# A nanobody against a FeoA family protein

The starting design was a nanobody that brought all three of its binding loops (CDRs) against a FeoA family protein from Oleidesulfovibrio alaskensis.

Target sequence: MCLTHLQELQKAVVTAVSGNQELLKRLASMGLCSGTTVRMLKARKKGPLLVECKGTYLALSYDIASRIRLEPAQAVL

Starting nanobody: QVQLQESGGGLVQAGGSLRLSCAKSGRTSGIIVMGWFRQAPGKEREFVAAIVLDFGLTNYADSVKGRFTILRDKGMNTAYLQMNSLEPEDTAVYYCAAGEIGFGFASGYDFWGQGTQVTVSS

A model of the two together, with the target as the first chain:
């Protein structure tokens, strides 16, 4: 699923990020890379998102958020 | 393709106030965050404040909390930094930044202004 589909207050784990090398490096420098847990804080319909990542807040455009693939965070079984 | 124009810097005595302005122009669609960073001589550029334009949500460095306020105009094309109770340690070049990603991380910002000097004399 995409980050744009994550519900408020839900957590998910980043599985992939799509984009050119420059975008991938910038996202990774802020903690948005495979294996990182993100929590949705605020989202507007087809608008900007606010997420928590590694103990800090990050604002994302809808377009950038649509490039971030997730799996829901759940208890490991 | 986005231009940021800073203004409002200058010389001020300790305890004084300044208001910085940063106007964005050009192809600004997709810009969701504006912020201020500063760099003193011989130091790394550090985060000062940011605002998520659509939400009005703000973030501040600990060193400026309670003294500085980031604001935006109603049209969301201009960000302001109201700096009160200025100290000599606030002396730096202040840079405006804008992007589709960010908040407190310099690496998240796509566009940067040329900087405006703020000098606080004791």
């Amino acid at each position: 699923m995409c980050l744009t589909h994550l519900q408020e207050l839900q957590k998910a784990v980043v599985t992939a990020v799509s984009g050119n090398q420059e975008l991938l490096k910038r996202l990774a420098s802020m903690g948005l890379c495979s294996g990182t847990t993100v929590r949705m804080l605020k989202a507007r319909k087809k608008g900007p998102l606010l997420v928590e990542c590694k103990g800090t807040y990050l604002a994302l455009s809808y377009d950038i958020a649509s490039r971030i693939r997730l799996e829901p965070a759940q208890a490991v079984l | 393709q986005v231009q940021l124009q800073e203004s409002g810097g200058g010389l001020v005595q300790a305890g004084g106030s300044l208001r910085l302005s940063c106007a964005k122009s050009g192809r600004t669609s997709g810009i969701i965050v504006m912020g201020w960073f500063r760099q003193a001589p011989g130091k790394e550029r550090e985060f000062v404040a940011a605002i998520v334009l659509d939400f009005g949500l703000t973030n501040y460095a600990d060193s400026v909390k309670g003294r500085f306020t980031i604001l935006r105009d109603k049209g969301m094309n201009t960000a302001y930094l109201q700096m009160n109770s200025l100290e000599p340690e606030d002396t730096a070049v202040y840079y405006c930044a804008a992007g589709e990603i960010g908040f407190g991380f310099a690496s998240g910002y796509d566009f940067w202004g040329q900087g405006t000097q703020v000098t606080v004399s004791s």

Residues are numbered sequentially along each chain, without an antibody numbering scheme. All structures and binding outcomes here came from computational prediction rather than measurement.

In CDR1, the binder's Ile32 rested against target Pro48, Ala59, Leu60 and Ser61. CDR2 covered the target's stretch from Lys42 to Leu50, where binder Asp54 formed a salt bridge with Arg44. CDR3 made backbone hydrogen bonds from Glu100 to target Ser61 and from Gly102 to target Ala59, and set Ile101 among hydrophobic side chains from the target's helices and strands. Further along, binder Asp110 paired with target Arg26.

Each step changed the best design so far, called the current lead, and was judged against it.

## CDR1 beside the target's Pro48 and Ser61

In step 1 the binder was altered by G30H and I32T, and its predicted grip stayed about as it was. Binder His30 only grazed target Ser61, as the glycine had. Thr32 kept Pro48 and Ser61 but lost Ala59 and Leu60, while CDR2 picked up contacts with target Leu50 and Tyr57. A smaller branched residue seemed tolerable in this pairing, but the starting design remained the lead.

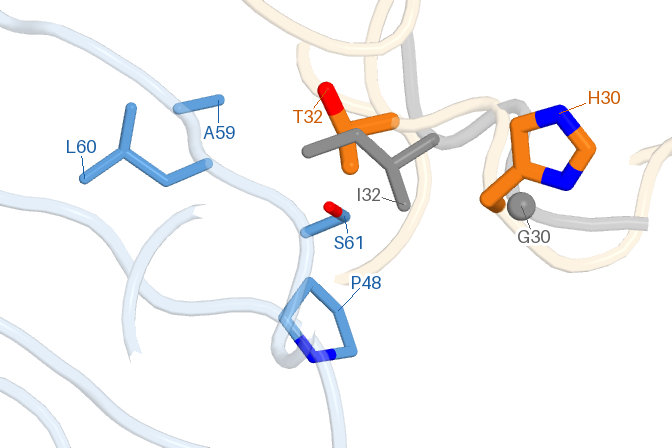
G30H and I32T near target Pro48, Ala59, Leu60 and Ser61, with old side chains gray, new ones orange and target residues blue. Throughout, dashed lines are the polar contacts of just the one model drawn; the text follows the consensus of the predictions, so the two can differ.

In step 2, I32F lowered predicted binding. The variant could not be placed on the target with confidence, so there were no new contacts to read. A rigid ring may have been too bulky for the spot isoleucine occupied between target Pro48 and Ser61. The change was dropped.

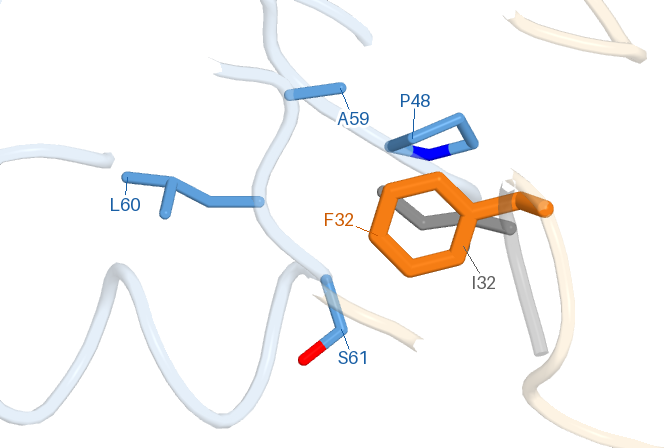
I32F with target Pro48, Ala59, Leu60 and Ser61.

## CDR2 and CDR3 along the target's strands

For the L57W variant of step 3, the modelled interface bound better. Binder Leu57 had touched only target Leu50, whereas tryptophan also reached Lys42, Ala43, Arg44, Pro48 and Leu49. Its broad ring could cover both hydrophobic residues and the carbon stems of basic ones, which probably outweighed the loss of binder Asp54's backbone hydrogen bond to Arg44. This became the current lead.

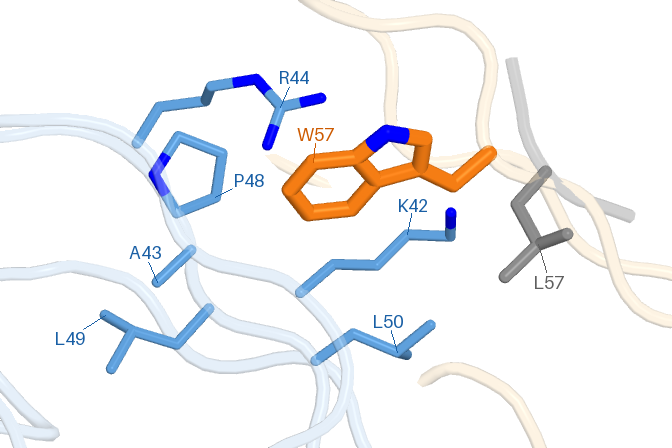
L57W with target Lys42, Ala43, Arg44, Pro48, Leu49 and Leu50.

Step 4 tried F103H, and the predicted outcome was a loss of affinity. In the lead, binder Phe103 lay across target Leu50, Tyr57, Leu58 and Ala59. Histidine kept only Leu58 of these and shifted toward Met30 and Thr56. The smaller, more polar ring was presumably a poorer cover for this hydrophobic surface, and phenylalanine stayed.

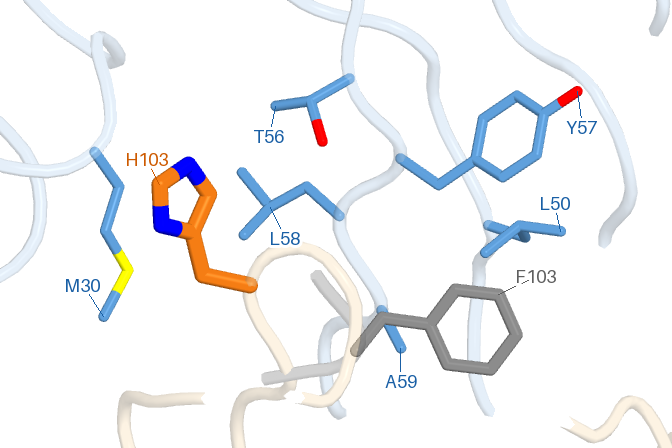
F103H with target Met30, Leu50, Thr56, Tyr57, Leu58 and Ala59.

When F55L and D110K were made in step 5, computed affinity climbed. Binder Leu55 touched target Arg44 and Pro48 just as phenylalanine had. Lys110 gave up the aspartate's salt bridge and lay against target Arg26, placing two positive charges together. The contacts did not explain the gain, and neither change could be credited alone. Both entered the current lead.

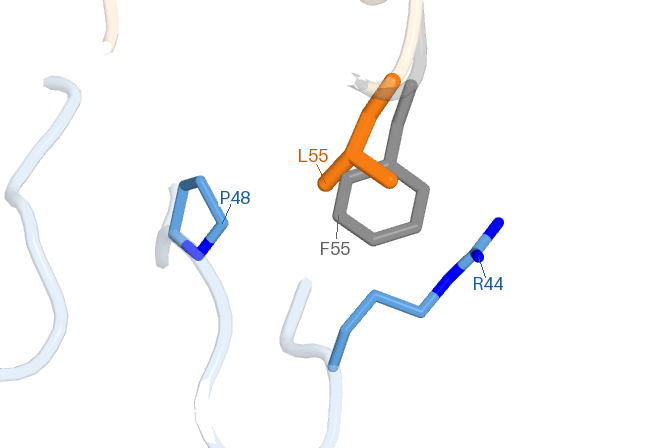
F55L with target Arg44 and Pro48.

The L55I and W57D mutant of step 6 looked like a step backward in the prediction. Binder Ile55 lost target Pro48 and only brushed Arg44. Asp57 formed salt bridges with Lys42 and Arg44 but gave up the tryptophan's contacts with Ala43 and Leu49. Exposed charge pairs compete with water and may not have repaid the lost packing. Neither change was kept.

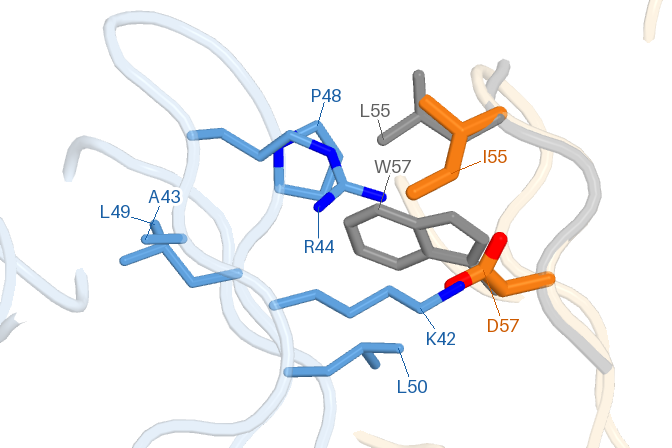
W57D and L55I with target Lys42, Ala43, Arg44, Pro48, Leu49 and Leu50.

## CDR3 between the strands and helices

Step 7 altered the binder by F105Y and G108E, loosening its predicted grip. Binder Phe105 had touched target Met30, Thr56 and Leu58, but tyrosine retained only Thr56. Glu108 reached Met30 and Leu58 and made a backbone hydrogen bond to Arg26, where glycine had made only glancing contact. Binder Glu100 also lost a hydrogen bond to Ser61. The cost could not be assigned to either change, and the lead stood.

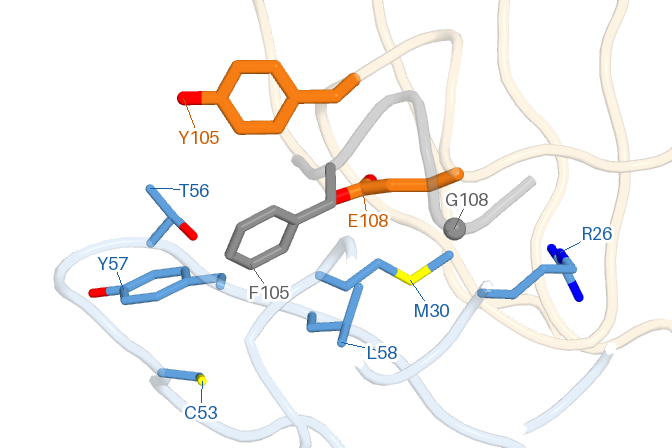
F105Y and G108E with target Arg26, Met30, Thr56, Tyr57 and Leu58.

In step 8, F103W with G108D raised predicted binding. Binder Trp103 covered the same target residues as phenylalanine, from Leu50 to Ala59, with a larger ring. Asp108 added a backbone hydrogen bond to Arg26 and touched Leu58, while binder Lys110 found a salt bridge with target Glu22. Fuller coverage and better polar pairing could both have helped. The two changes were carried into the current lead.

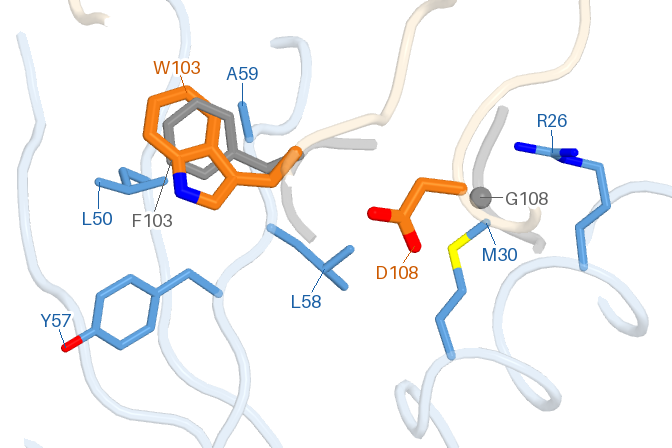
F103W and G108D with target Arg26, Met30, Leu50, Tyr57, Leu58 and Ala59.

For the W103A variant of step 9, the modelled interface bound far worse. Alanine retained only target Leu58, abandoning Leu50, Tyr57 and Ala59, and binder Trp57 lost Lys42, Pro48 and Leu49. This single change suggested that the large ring both covered the strand surface and helped hold CDR2 in position. Trp103 stayed.

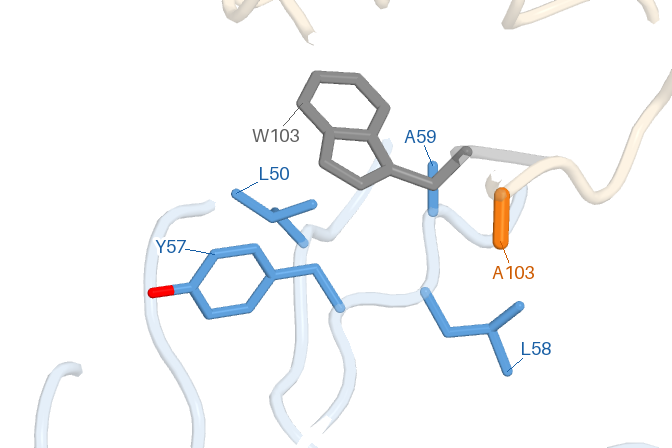
W103A with target Leu50, Tyr57, Leu58 and Ala59.

Step 10 combined E100I and F105L, with a large predicted loss of affinity. Binder Ile100 removed a negative charge near target Asp63 and still touched Ile64, but the backbone hydrogen bond to Ser61 disappeared. Leu105 met Thr56 as phenylalanine had, while binder Ile101 lost Ile64. The broken backbone pairing was a plausible cause, though untested alone. The pair was discarded.

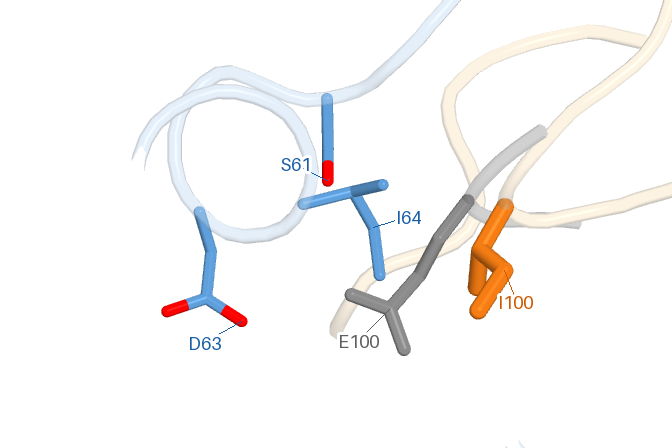
E100I with target Ser61, Asp63 and Ile64.

When L55F and W103Y were made in step 11, computed affinity fell steeply. Binder Phe55 kept target Arg44 and Pro48 and added Gly47. Tyr103 held Leu50 and Tyr57 but lost Leu58 and Ala59. Earlier leads had carried Phe55, so the tyrosine's reduced coverage seemed the likelier cause, although the two effects were not separated. The lead was unchanged.

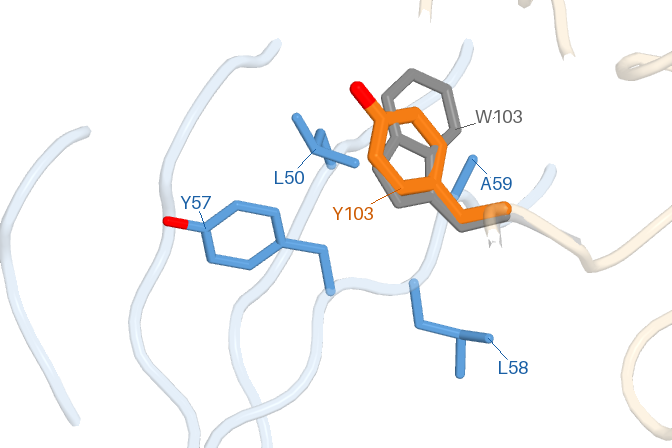
W103Y with target Leu50, Tyr57, Leu58 and Ala59.

The I101W and S107Y mutant of step 12 looked like a major setback in the prediction. Binder Ile101 had nestled among target Met30, Leu60 and Ile64, and tryptophan added Leu23, Arg26, Leu27 and Leu58. Tyr107, like the serine, only skimmed Arg26. A longer list of neighbors need not mean a better fit, and the ring may have crowded the hollow. Both changes were dropped.

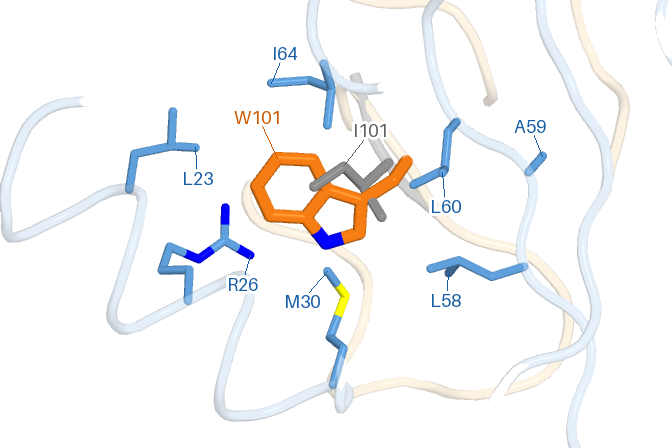
I101W with target Leu23, Arg26, Met30, Leu58, Leu60 and Ile64.

## The flanks of the central strand

In step 13 the binder was altered by I32A and F105Y, and its predicted grip weakened. Binder Ala32 touched only target Ser61, losing Pro48, Ala59 and Leu60, while Tyr105 kept the Thr56 contact. Alanine was probably too short to fill the site, but F105Y had also appeared in the weaker variant of step 7 and may have shared the blame. Neither was adopted.

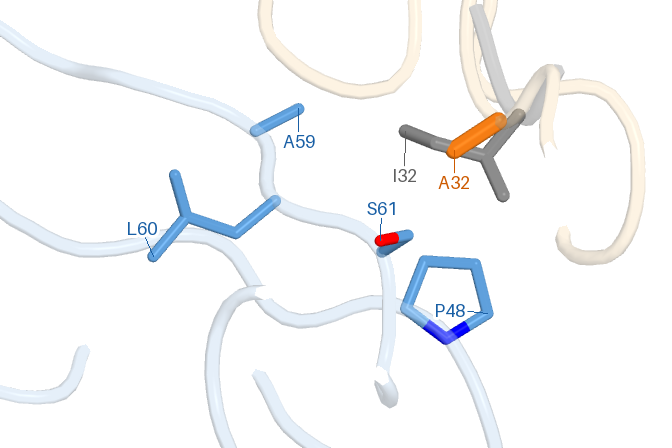
I32A with target Pro48, Ala59, Leu60 and Ser61.

In step 14, D108E kept predicted binding about steady. Binder Glu108 preserved the backbone hydrogen bond to target Arg26 and the Leu58 contact, and also reached Met30. Either acid appeared to suit this spot beside a positive residue, which hinted that F105Y had been the liability in step 7. The lead kept Asp108.

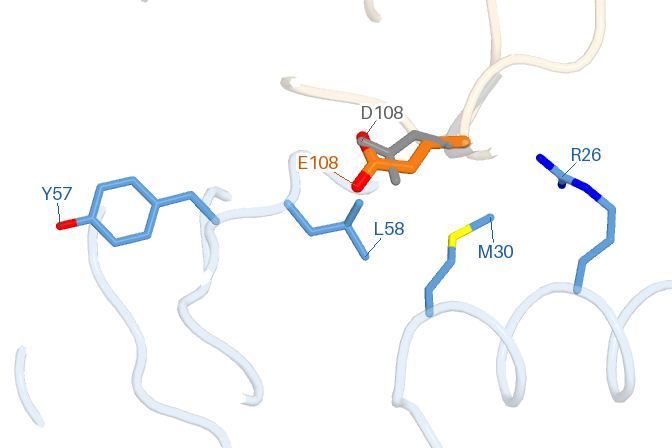
D108E with target Arg26, Met30, Tyr57 and Leu58.

## The CDR3 core and its neighboring loops

For the I101T and G102N variant of step 15, predicted binding was far worse, and no reliable bound arrangement emerged. Threonine offered less hydrophobic surface for target Met30, Leu60 and Ile64. Asparagine added a side chain where binder Gly102 had come close enough to pair its backbone with Ala59. Either could have unseated the loop, and both were discarded.

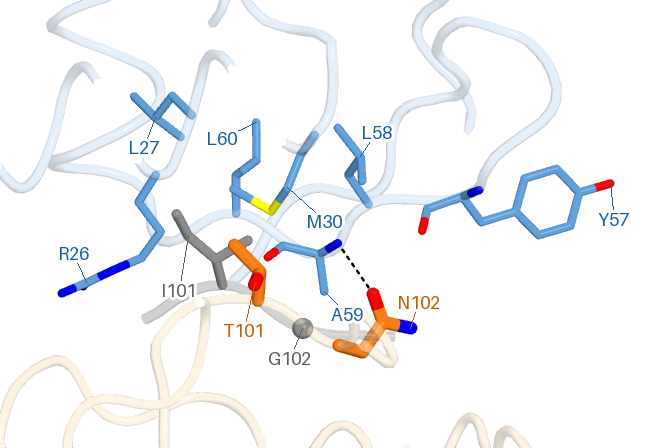
I101T and G102N with target Arg26, Leu27, Met30, Tyr57, Leu58, Ala59 and Leu60.

Step 16 paired W57E with I101W, and the predicted outcome was a large loss of affinity. Binder Glu57 formed a salt bridge with target Lys42 but lost Pro48 and Leu49. Trp101 again reached Leu23 and Arg26, while binder Trp103 lost Leu58 and Ala59. This echoed the suspected costs of an acid at 57 and bulk at 101, without separating them. The lead stood.

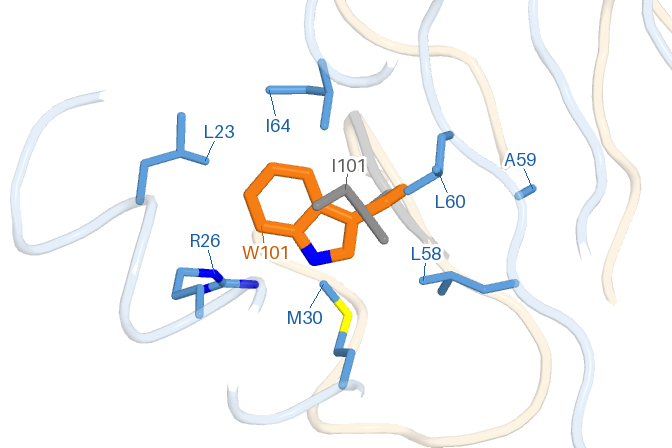
I101W with target Leu23, Arg26, Met30, Leu58, Leu60 and Ile64.

When E100S and W103Y were made in step 17, computed affinity dropped sharply. Binder Ser100 kept the backbone bond to target Ser61 and removed the charge near Asp63, but lost Ile64. Tyr103 lost Leu50 and Ala59. Tyrosine had now covered less than tryptophan in two much weaker variants, though always with a second change. Neither change was retained.

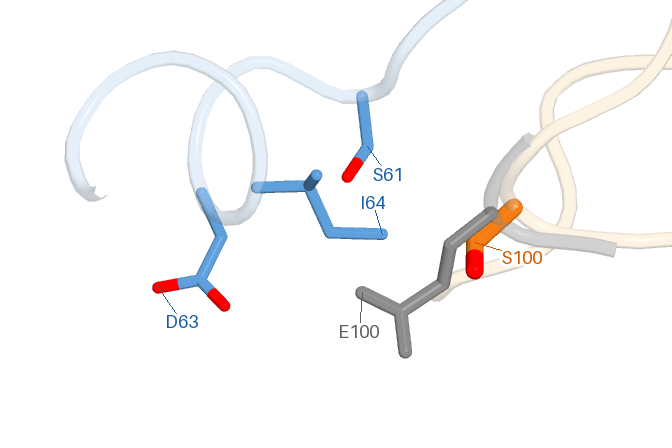
E100S with target Ser61, Asp63 and Ile64.

The I101R mutant of step 18 looked like a long step backward in the prediction. Binder Arg101 still touched target Met30, Leu60 and Ile64, but brought its positive charge against Arg26, and binder Asp108 lost its hydrogen bond to that residue. A charge in a hydrophobic hollow, beside another of the same sign, was the likely cost. Ile101 stayed.

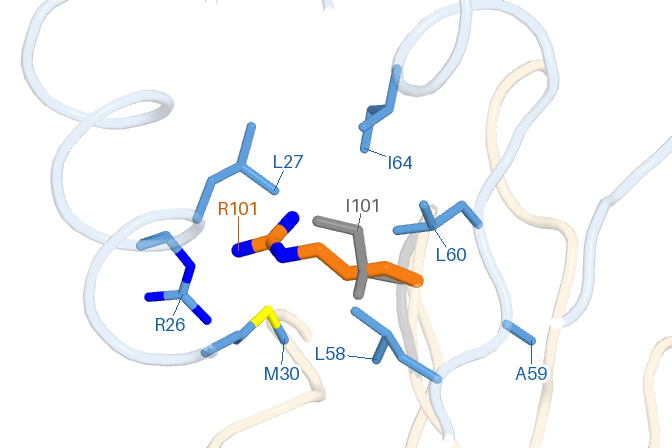
I101R with target Arg26, Leu27, Met30, Leu58, Leu60 and Ile64.

Step 19 altered the binder by I32S and G102Y, greatly loosening its predicted grip. The complex was too uncertain for its contacts to be read. Serine at binder position 32 offered little to target Pro48 and Leu60, and tyrosine at 102 may have blocked the backbone's approach to Ala59. The pair was not carried forward.

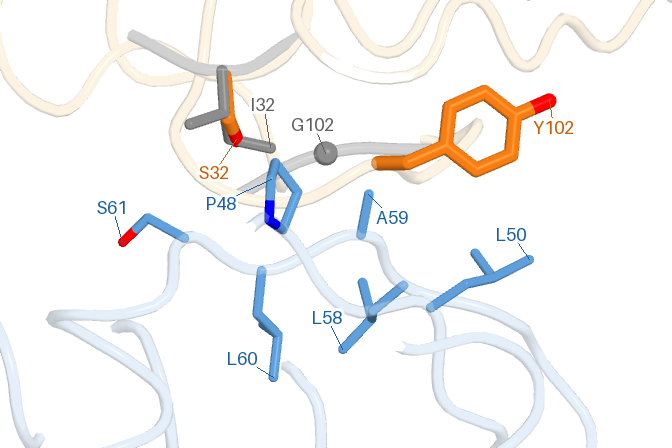
I32S and G102Y laid onto the earlier design's pose, with target Pro48, Leu50, Leu58, Ala59, Leu60 and Ser61.

## The interface as a whole

The best design was the lead from step 8, carrying F55L, L57W, F103W, G108D and D110K. It was predicted to bind far better than the starting design, with a confidently modelled interface.

Final nanobody: QVQLQESGGGLVQAGGSLRLSCAKSGRTSGIIVMGWFRQAPGKEREFVAAIVLDLGWTNYADSVKGRFTILRDKGMNTAYLQMNSLEPEDTAVYYCAAGEIGWGFASDYKFWGQGTQVTVSS

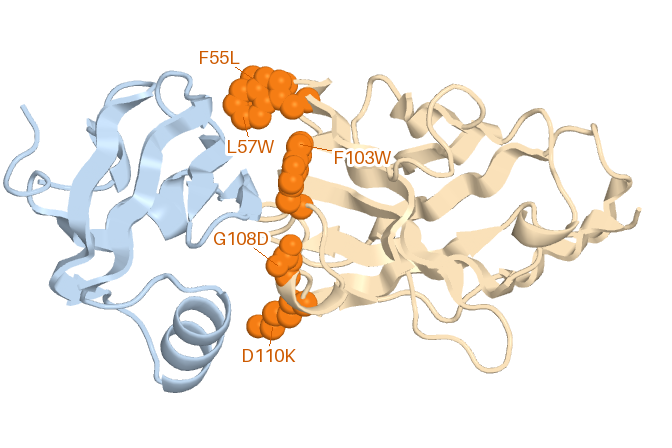
The whole final complex, with the target pale blue, the binder pale orange and side chains that differ from the start as orange spheres.

The predictions favored broad hydrophobic cover on the target's strands: tryptophan at binder position 57 over Lys42 and Pro48 through Leu50, and another at 103 over Leu50 and Tyr57 through Ala59. They favored isoleucine at 101 among Met30, Leu60 and Ile64, and a medium-sized branched residue at 32. Glu100 and Gly102 supplied backbone pairing with Ser61 and Ala59, and every variant that replaced either fared much worse, though none did so alone. At the edges, the preferred designs had Leu55, Phe105, an acid at 108 near target Arg26, and Lys110 within reach of Glu22.

On the binder, single changes argued against phenylalanine at 32, arginine at 101, and histidine or alanine at 103. Paired changes argued less firmly against acids at 57, tryptophan at 101, added side chains at 102, and tyrosine at 103 or 105. Overall, the predictions favored well-fitted hydrophobic side chains around an intact backbone pairing, and neither extra salt bridges nor extra neighbors reliably made up for disturbing them.